Side-chain replacements in an antibody Fv against a Psychrobacter phage tail assembly protein

Target, a phage tail assembly protein from Psychrobacter (possibly one domain of it): MSKDTSAATIEELKEKDDATAPPALPINPDIETVEFDNPIIRGNLTIAEVNINKPKTGALRGLSLADLLKLDVDTVIKLVPRVSTPPLTENEVAALDPADFLSISTAVVGFFASKDQRAKARQEAETAKAEASPTA

Starting Fv, with heavy chain (HC) and light chain (LC) each numbered sequentially: VH: EVQLVESGGGLVQPGGSLRLSCAASGFTSSYISIHWVRKAPGKGLEWVARIILDSFSTRYADSVKGRFTISADTSKNTAYLQMNSLRAEDTAVYYCSRNKGGDFNLMAYWGQGTLVTVSS VL: DIQMTQSPSSLSASVGDRVTITCRASQDIRNVLAWYQEKPGKAPKLLIYSADTLESGVPSRFSGSRSGTDFTLTISSLQPEDFATYYCQQDYRFPLTFGQGTKVEIK

The predicted pose of the binder on its target:
């Protein structure tokens, strides 16, 4: 398909536009980065963001899945240290600002959506971060 | 030893595009973020964008949203800055930097910079 | 956005002088502030992070302090190699922002 075919004029423009468009953003549906409004200060280290890894079934041992899905505070406090990078302590999770605690809890529960659903949602969120003017 | 080497700078006309690369040694899959910071002639440092490896979570300065895209290929130990719709005010030396420890936003290691000139 | 205001914008001092550079945040950033040194033709170098923690390999004549939203970089005895531009930067919230810089010239 050469650039000179008249039947492909719109297709050539689309191909040219596609060739100059930003590449698709990489995504990882099994890791969610959570940004804190109130960072954790650990000595001389500031933890303003944390990666939450998708929990494997083994990380849920000793915990109630039903309680996790209800955002039970004690259950989240016990789980997050098992799935966070850098690893948080239970005391650090318990001391989070409530809005930050909710954000981390929501990230954990979000992993119970399908892999395709998480990948699509992550792609849309990353595209929105790259846009000059999010919709009002 | 952590080393960062930027490349891909050059002369481009307004409205053009460039892709910068940041080749790094010593990448691990934990606690790693890459930042781009620029210094325009006669001006100070300006943070441009950041990516967290593993999650590929990104953040951008308002001045570049919609035009610049940060990405990474961990198999090549390389981060990229795709710069589209370039303007004269994007002329600067572009540095990449890497965090230290579990603080994703502490820019502890820096490359030598690559010059981008946007001129008619 | 959090604005970082440095003062002075430039200064001249002699070798051996005590030099003080200040940086004011437009809102509370706790201690989440770094200081960088930039020399002509070279990449910025991290000097201090978390307001007062000295980076490894940085001479002990450099120090940092915090009082509320005011931050200070001090060079206790200026050396010829300290001729540079110094930047503060907050890494508390996005967008990450730098002060406008302070150029230190040796008399």
């Amino acid at each position: 398909m050469s650039k000179d075919t008249s039947a492909a004029t719109i297709e050539e423009l689309k191909e040219k536009d596609d060739a100059t468009a930003p590449p698709a953003l990489p995504i990882n549906p099994d890791i969610e980065t959570v940004e804190f409004d109130n960072p954790i200060i650990r000595g001389n280290l500031t933890i303003a963001e944390v990666n939450i890894n998708k929990p494997k079934t083994g990380a849920l041992r000793g915990l109630s899945l039903a309680d996790l899905l209800k955002l039970d505070v004690d259950t989240v406090i016990k789980l997050v240290p098992r799935v966070s990078t850098p690893p948080l302590t239970e005391n650090e999770v318990a001391a989070l600002d409530p809005a930050d605690f909710l954000s981390i809890s929501t990230a954990v529960v979000g992993f119970f959506a399908s892999k395709d659903q998480r990948a699509k949602a992550r792609q849309e969120a990353e595209t929105a971060k790259a846009e000059a003017s999010p919709t009002a | 030893e952590v080393q960062l080497v930027e490349s891909g700078g050059g002369l481009v006309q307004p409205g053009g595009s460039l892709r910068l690369s940041c080749a790094a040694s010593g990448f691990t899959s934990s606690y790693i973020s890459i930042h781009w910071v620029r210094k325009a002639p006669g001006k100070g440092l300006e943070w441009v964008a950041r990516i967290i490896l593993d999650s590929f979570s990104t953040r951008y300065a308002d001045s570049v949203k919609g035009r610049f895209t940060i990405s990474a290929d961990t198999s090549k130990n390389t981060a990229y800055l795709q710069m589209n719709s370039l303007r004269a005010e994007d002329t600067a030396v572009y540095y990449c930097s890497r965090n230290k420890g579990g603080d994703f936003n502490l820019m502890a290691y820096w490359g030598q910079g690559t010059l981008v000139t946007v001129s008619s | 956005d959090i604005q970082m205001t440095q003062s002075p914008s430039s200064l001249s001092a002699s070798v051996g002088d005590r030099v003080t550079i200040t940086c004011r945040a437009s809102q509370d950033i706790r201690n989440v502030l770094a200081w960088y040194q930039e020399k002509p033709g070279k990449a910025p170098k991290l000097l201090i992070y978390s307001a007062d923690t000295l980076e490894s390999g940085v001479p002990s004549r450099f120090s940092g302090s915090r009082s509320g939203t005011d931050f200070t970089l001090t060079i206790s005895s200026l050396q010829p190699e300290d001729f540079a531009t110094y930047y503060c930067q907050q890494d508390y919230r996005f967008p990450l922002t730098f002060g406008q810089g302070t150029k230190v010239e040796i008399k």

All structures and outcomes here come from computational prediction, and none has been measured in an experiment.

Candidate 1. The first parent is the starting Fv, and the replacement is LC Y49F, at a framework tyrosine that rests against target N44. It is predicted to be neutral. Phenylalanine lies against N44 just as tyrosine does, which suggests that the ring supplies the contact and the hydroxyl adds little. The parent keeps Y49.

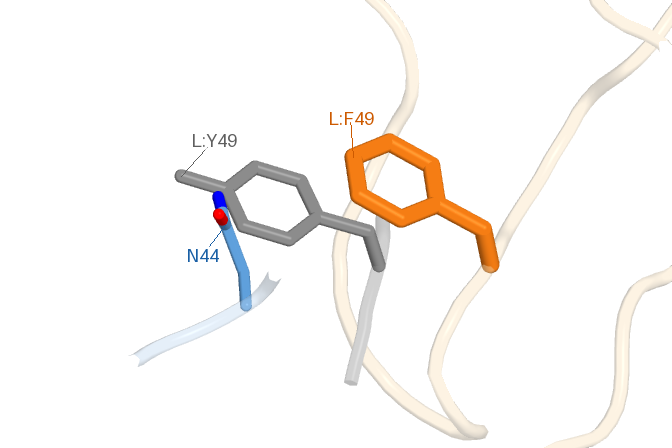
LC Y49F beside target N44, with the old side chain in gray, the new one in orange and target residues in blue. The close-ups each come from a single predicted structure, whose polar contacts are dashed; the text goes by what most predictions agree on, which may be fewer bonds.

Candidate 2. HC R50S and HC S57A both fall in CDR-H2. R50 forms a salt bridge with target E49, while S57 touches target T33 and hydrogen-bonds to K129. Predicted binding is much weaker, and neither replacement is kept. The model cannot place this Fv with confidence, so its contacts are unknown. Losing a positive charge and a hydroxyl could remove two polar links at once, though their separate costs cannot be read from the pair.

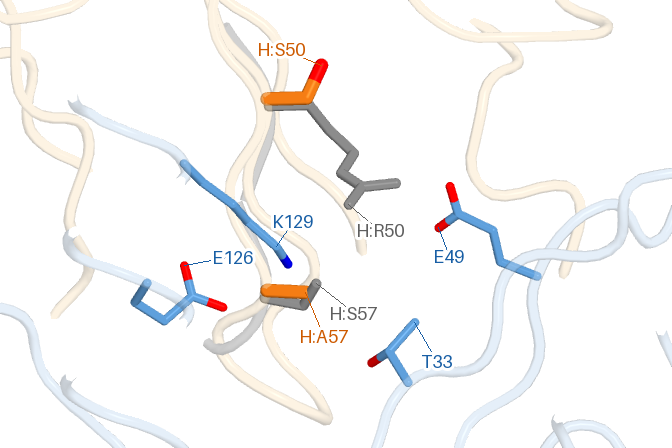
HC R50S and HC S57A laid onto the parent's pose, with target T33, E49, E126 and K129.

Candidate 3. HC I52L alters a CDR-H2 residue that sits against T33, on a target strand. The replacement is computed to be unfavorable, and I52 stays. No reliable complex emerges. Leucine has the same size and hydrophobic character as isoleucine but branches one carbon farther from the backbone, so the site may be sensitive to shape.

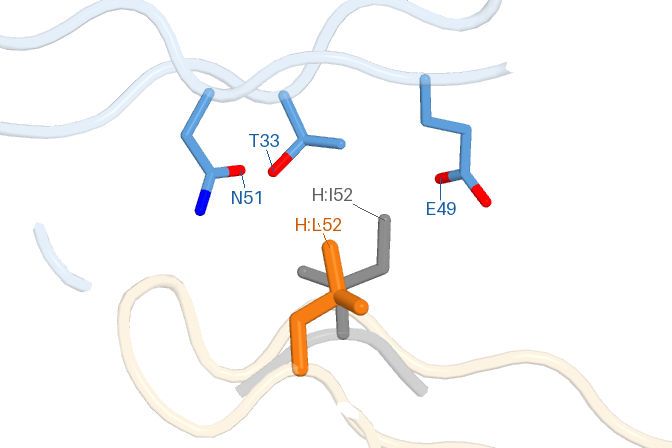
HC I52L with target T33, E49 and N51.

Candidate 4. HC S55L in CDR-H2 is paired with LC F94Y in CDR-L3. S55 contacts target I31 and hydrogen-bonds to T33, and F94 lies against target E35 and E49. Together they are predicted to diminish binding sharply, leaving the parent unchanged. The pose is too uncertain to interpret. Leucine adds bulk and cannot make the serine's side-chain hydrogen bond, while tyrosine adds a hydroxyl that needs room and a partner. Either could be responsible.

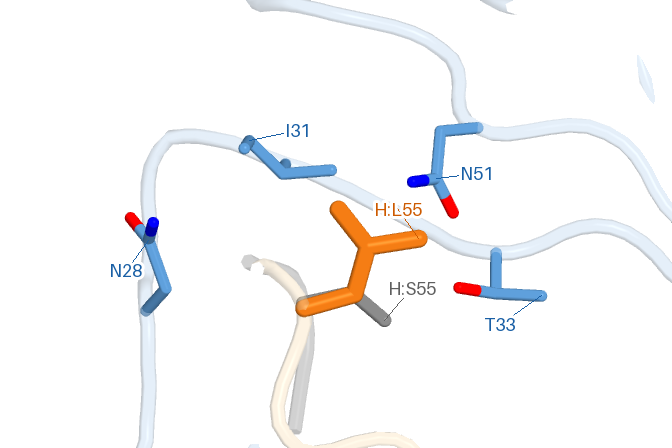
HC S55L laid onto the parent's pose, with target N28, I31, T33 and N51.

Candidate 5. HC R50L replaces the arginine that pairs with target E49, and LC V32T replaces a CDR-L1 valine touching target T46. The combination is expected to reduce affinity greatly and is dropped. Again there is no dependable pose. Leucine offers the glutamate no countercharge, a plausible cause, but threonine also puts a polar group into a nonpolar contact and may share the blame.

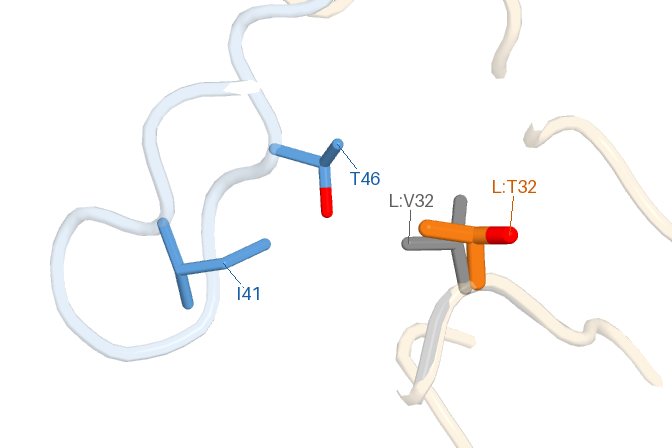
LC V32T laid onto the parent's pose, with target I41 and T46.

Candidate 6. HC I52V shortens the isoleucine against target T33 by one carbon. This is predicted to be strongly deleterious, so the parent retains I52. The model finds no convincing arrangement for the complex. Valine preserves the branch near the backbone and leucine preserves the volume, yet both fall short, suggesting that this position needs the two features together.

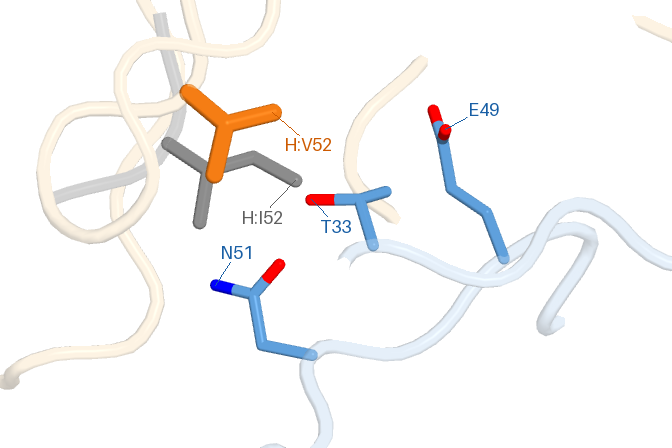
HC I52V with target T33, E49 and N51.

Candidate 7. HC D54V and HC F56W change two nearby CDR-H2 residues. D54 has a backbone hydrogen bond with target N28 and touches I31, and F56 covers the target loop at P26, I27 and N28. Predicted binding is far weaker, and both are discarded. With no trustworthy pose, the explanation is tentative: a branched valine might distort the antibody loop, or the larger tryptophan might not fit where phenylalanine does.

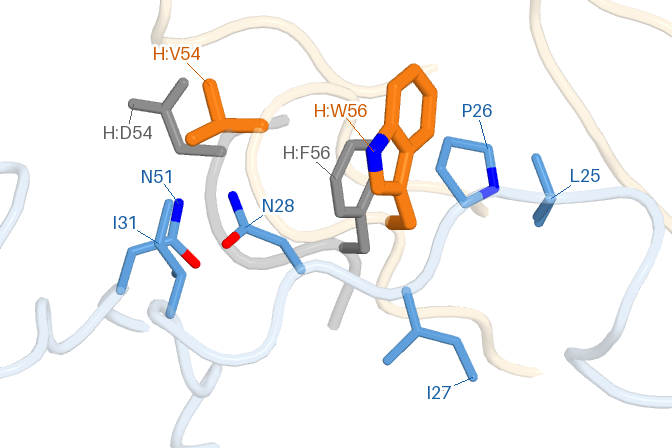
HC D54V and HC F56W with target L25, P26, I27, N28, I31 and N51.

Candidate 8. HC R50Q, on its own, exchanges the salt-bridge partner of target E49 for a neutral amide. It is computed to be highly unfavorable, and R50 remains. The complex is no longer confidently modelled. Glutamine can still hydrogen-bond, but it is shorter and uncharged. This single replacement isolates the position and agrees with the serine and leucine candidates: the charge and reach of arginine appear to matter.

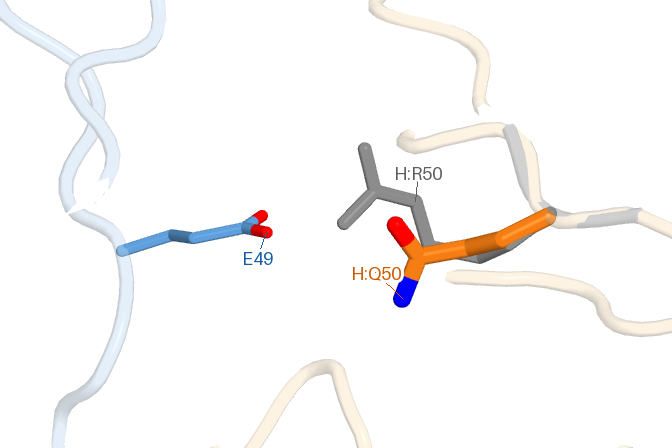
HC R50Q laid onto the parent's pose, with target E49.

Candidate 9. LC N31K in CDR-L1 comes with LC R93K in CDR-L3. N31 only grazes target I41, and R93 hydrogen-bonds to the backbone of target D37. The pair is predicted to boost binding, and this candidate becomes the parent. K31 now lies along I41 and hydrogen-bonds to the backbone of target G43, while K93 still touches D37 without the hydrogen bond. Lysine's long hydrocarbon stem and terminal amine seem well suited to a hydrophobic side chain next to exposed backbone, although the gain cannot be assigned to either replacement alone.

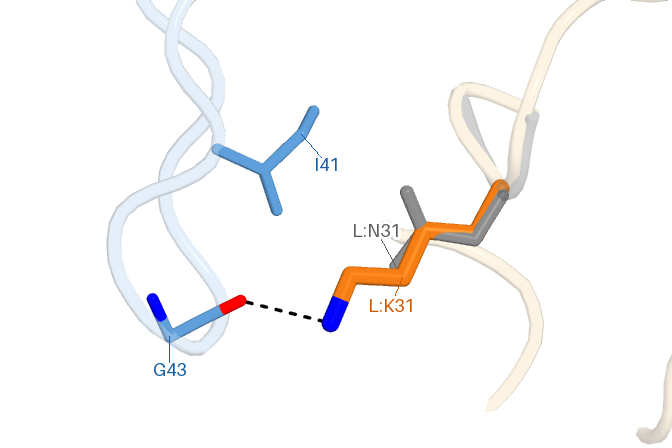
LC N31K with target I41 and G43.

Candidate 10. HC G102Y puts an aromatic side chain on a CDR-H3 glycine that makes only glancing contact with target L45, T46, I47 and P86. Predicted binding is stronger, and Y102 joins the parent. The ring packs against L45 and P86, probably covering nonpolar surface that glycine leaves open. Elsewhere, HC S57 loses contact with target T33, LC S50 loses its hydrogen bond to the backbone of target N44, and HC R59 is no longer close to the like charge of target K129. The outcome reflects all of these adjustments.

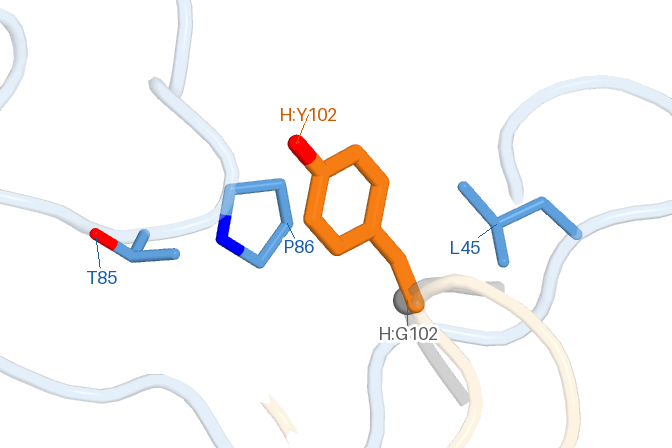
HC G102Y with target L45, T85 and P86.

Candidate 11. HC L53I changes a CDR-H2 residue with no consistent target contact. Predicted binding is essentially unchanged, and the parent keeps L53. Isoleucine makes no lasting contact either. This probably explains why interchanging leucine and isoleucine is tolerated here but costly one position earlier, where the side chain meets the target.

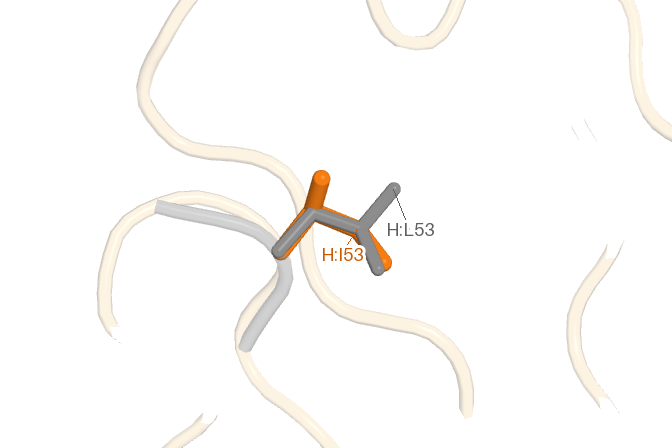
HC L53I, with no target residue near enough to be drawn.

Candidate 12. HC S55T is combined with LC F94I. In the current parent, S55 touches target I31, hydrogen-bonds to T33 and has a backbone hydrogen bond with R122, while F94 rests on target E35. The pair is expected to reduce affinity substantially and is not carried forward. The pose shifts, with T55 retaining only the I31 contact and I94 making no regular contact. HC R50 gains a salt bridge with target E35, but HC I52 leaves T33, and the hydrogen bonds from HC D54 to N28 and HC S57 to K129 disappear. As in candidate 4, a larger residue at HC 55 may crowd the loop, or LC 94 may need phenylalanine's particular shape. Both candidates change both positions, so the causes remain entangled.

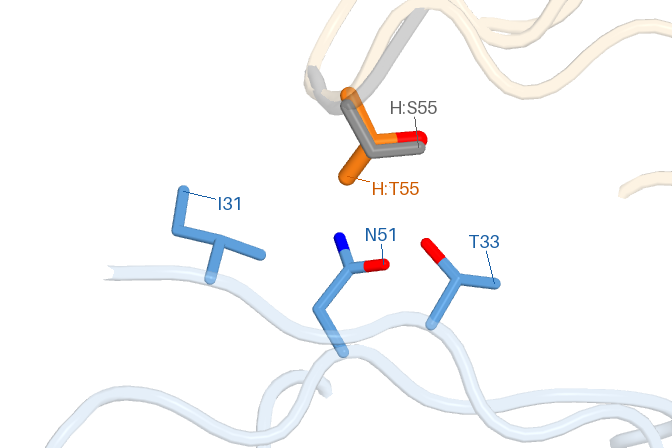
HC S55T with target I31, T33 and N51, the parent being laid onto the new pose.

Candidate 13. HC Y102E replaces the ring against target L45 and P86, and LC S50D replaces a CDR-L2 serine touching target N44. The result is computed to be very unfavorable, and the parent stands. No pose can be assigned with confidence. A carboxylate is a poor match for leucine and proline, consistent with the predicted gain from tyrosine over glycine. The added aspartate may also contribute, since both replacements bring negative charge toward a target surface that already has several acidic residues.

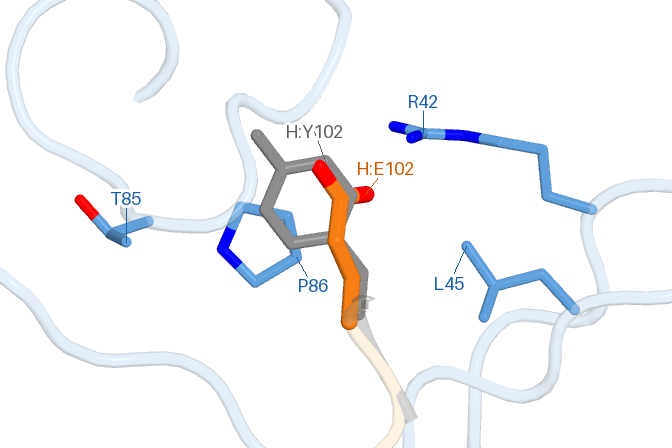
HC Y102E with target R42, L45, T85 and P86.

Candidate 14. HC Y31T in CDR-H1 accompanies HC N105L in CDR-H3. Y31 hydrogen-bonds to the backbone of target E49 and contacts N51, T85 and P86, whereas N105 just brushes target A48. The pair is predicted to be beneficial, and both replacements are kept. T31 has no persistent target contact, but L105 packs against A48 and E49. HC Y102 now also reaches target T85, HC D54 gains contact with I31, and HC S57 returns to T33. Leucine may suit the alanine and the hydrocarbon part of the glutamate, and the smaller T31 may give Y102 room to settle. Neither is tested alone, so the removal of Y31 could be either helpful or merely tolerated.

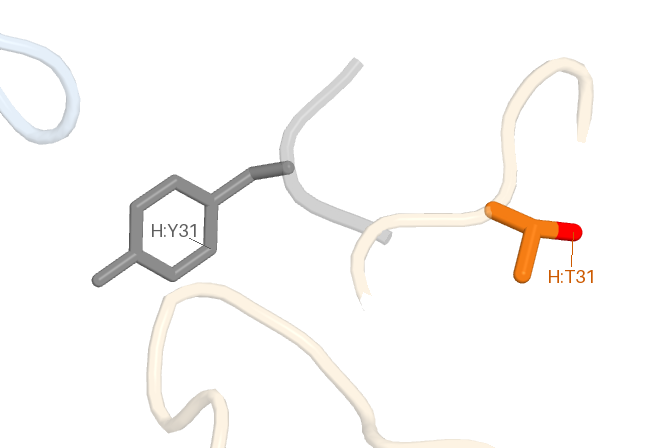
HC Y31T, with the parent laid onto the new pose and no target residue near enough to be drawn.

Candidate 14 is the best design overall, carrying HC Y31T, G102Y and N105L with LC N31K and R93K. Its interface is confidently modelled, and its predicted binding is much stronger than that of the starting Fv.

Final Fv: VH: EVQLVESGGGLVQPGGSLRLSCAASGFTSSTISIHWVRKAPGKGLEWVARIILDSFSTRYADSVKGRFTISADTSKNTAYLQMNSLRAEDTAVYYCSRNKGYDFLLMAYWGQGTLVTVSS VL: DIQMTQSPSSLSASVGDRVTITCRASQDIRKVLAWYQEKPGKAPKLLIYSADTLESGVPSRFSGSRSGTDFTLTISSLQPEDFATYYCQQDYKFPLTFGQGTKVEIK

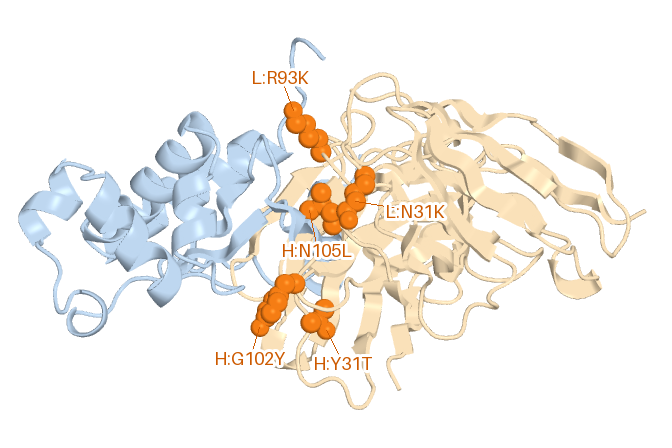
The final complex, with the target in pale blue, the Fv in pale orange and the side chains that differ from the start as orange spheres.

For this target, the predictions favor preserving the CDR-H2 contacts. The clearest preferences are arginine at HC 50, opposite target E49, and isoleucine at HC 52, against T33. The small polar HC D54, S55 and S57 supply hydrogen bonds, and HC F56 covers target P26 to N28. These residues, like LC V32 and F94, seem best left alone, though the evidence comes only from paired replacements. HC T58, R59 and Y60 extend the modelled interface to target E35 and the helix bearing E126, K129 and A130, but are untested.

Predicted gains come where the starting side chains scarcely reach the target. The clearest is an aromatic ring at HC 102 over L45, T85 and P86. With less certain individual credit, the predictions also favor leucine at HC 105 by A48 and E49, alongside threonine at HC 31, and lysine at LC 31 by I41 and G43, alongside lysine at LC 93. LC 49 and HC 53 each tolerate the conservative change tried. The predictions argue against neutralizing HC 50, reshaping HC 52, enlarging HC 55 while altering LC 94, and placing acidic side chains at HC 102 and LC 50 together.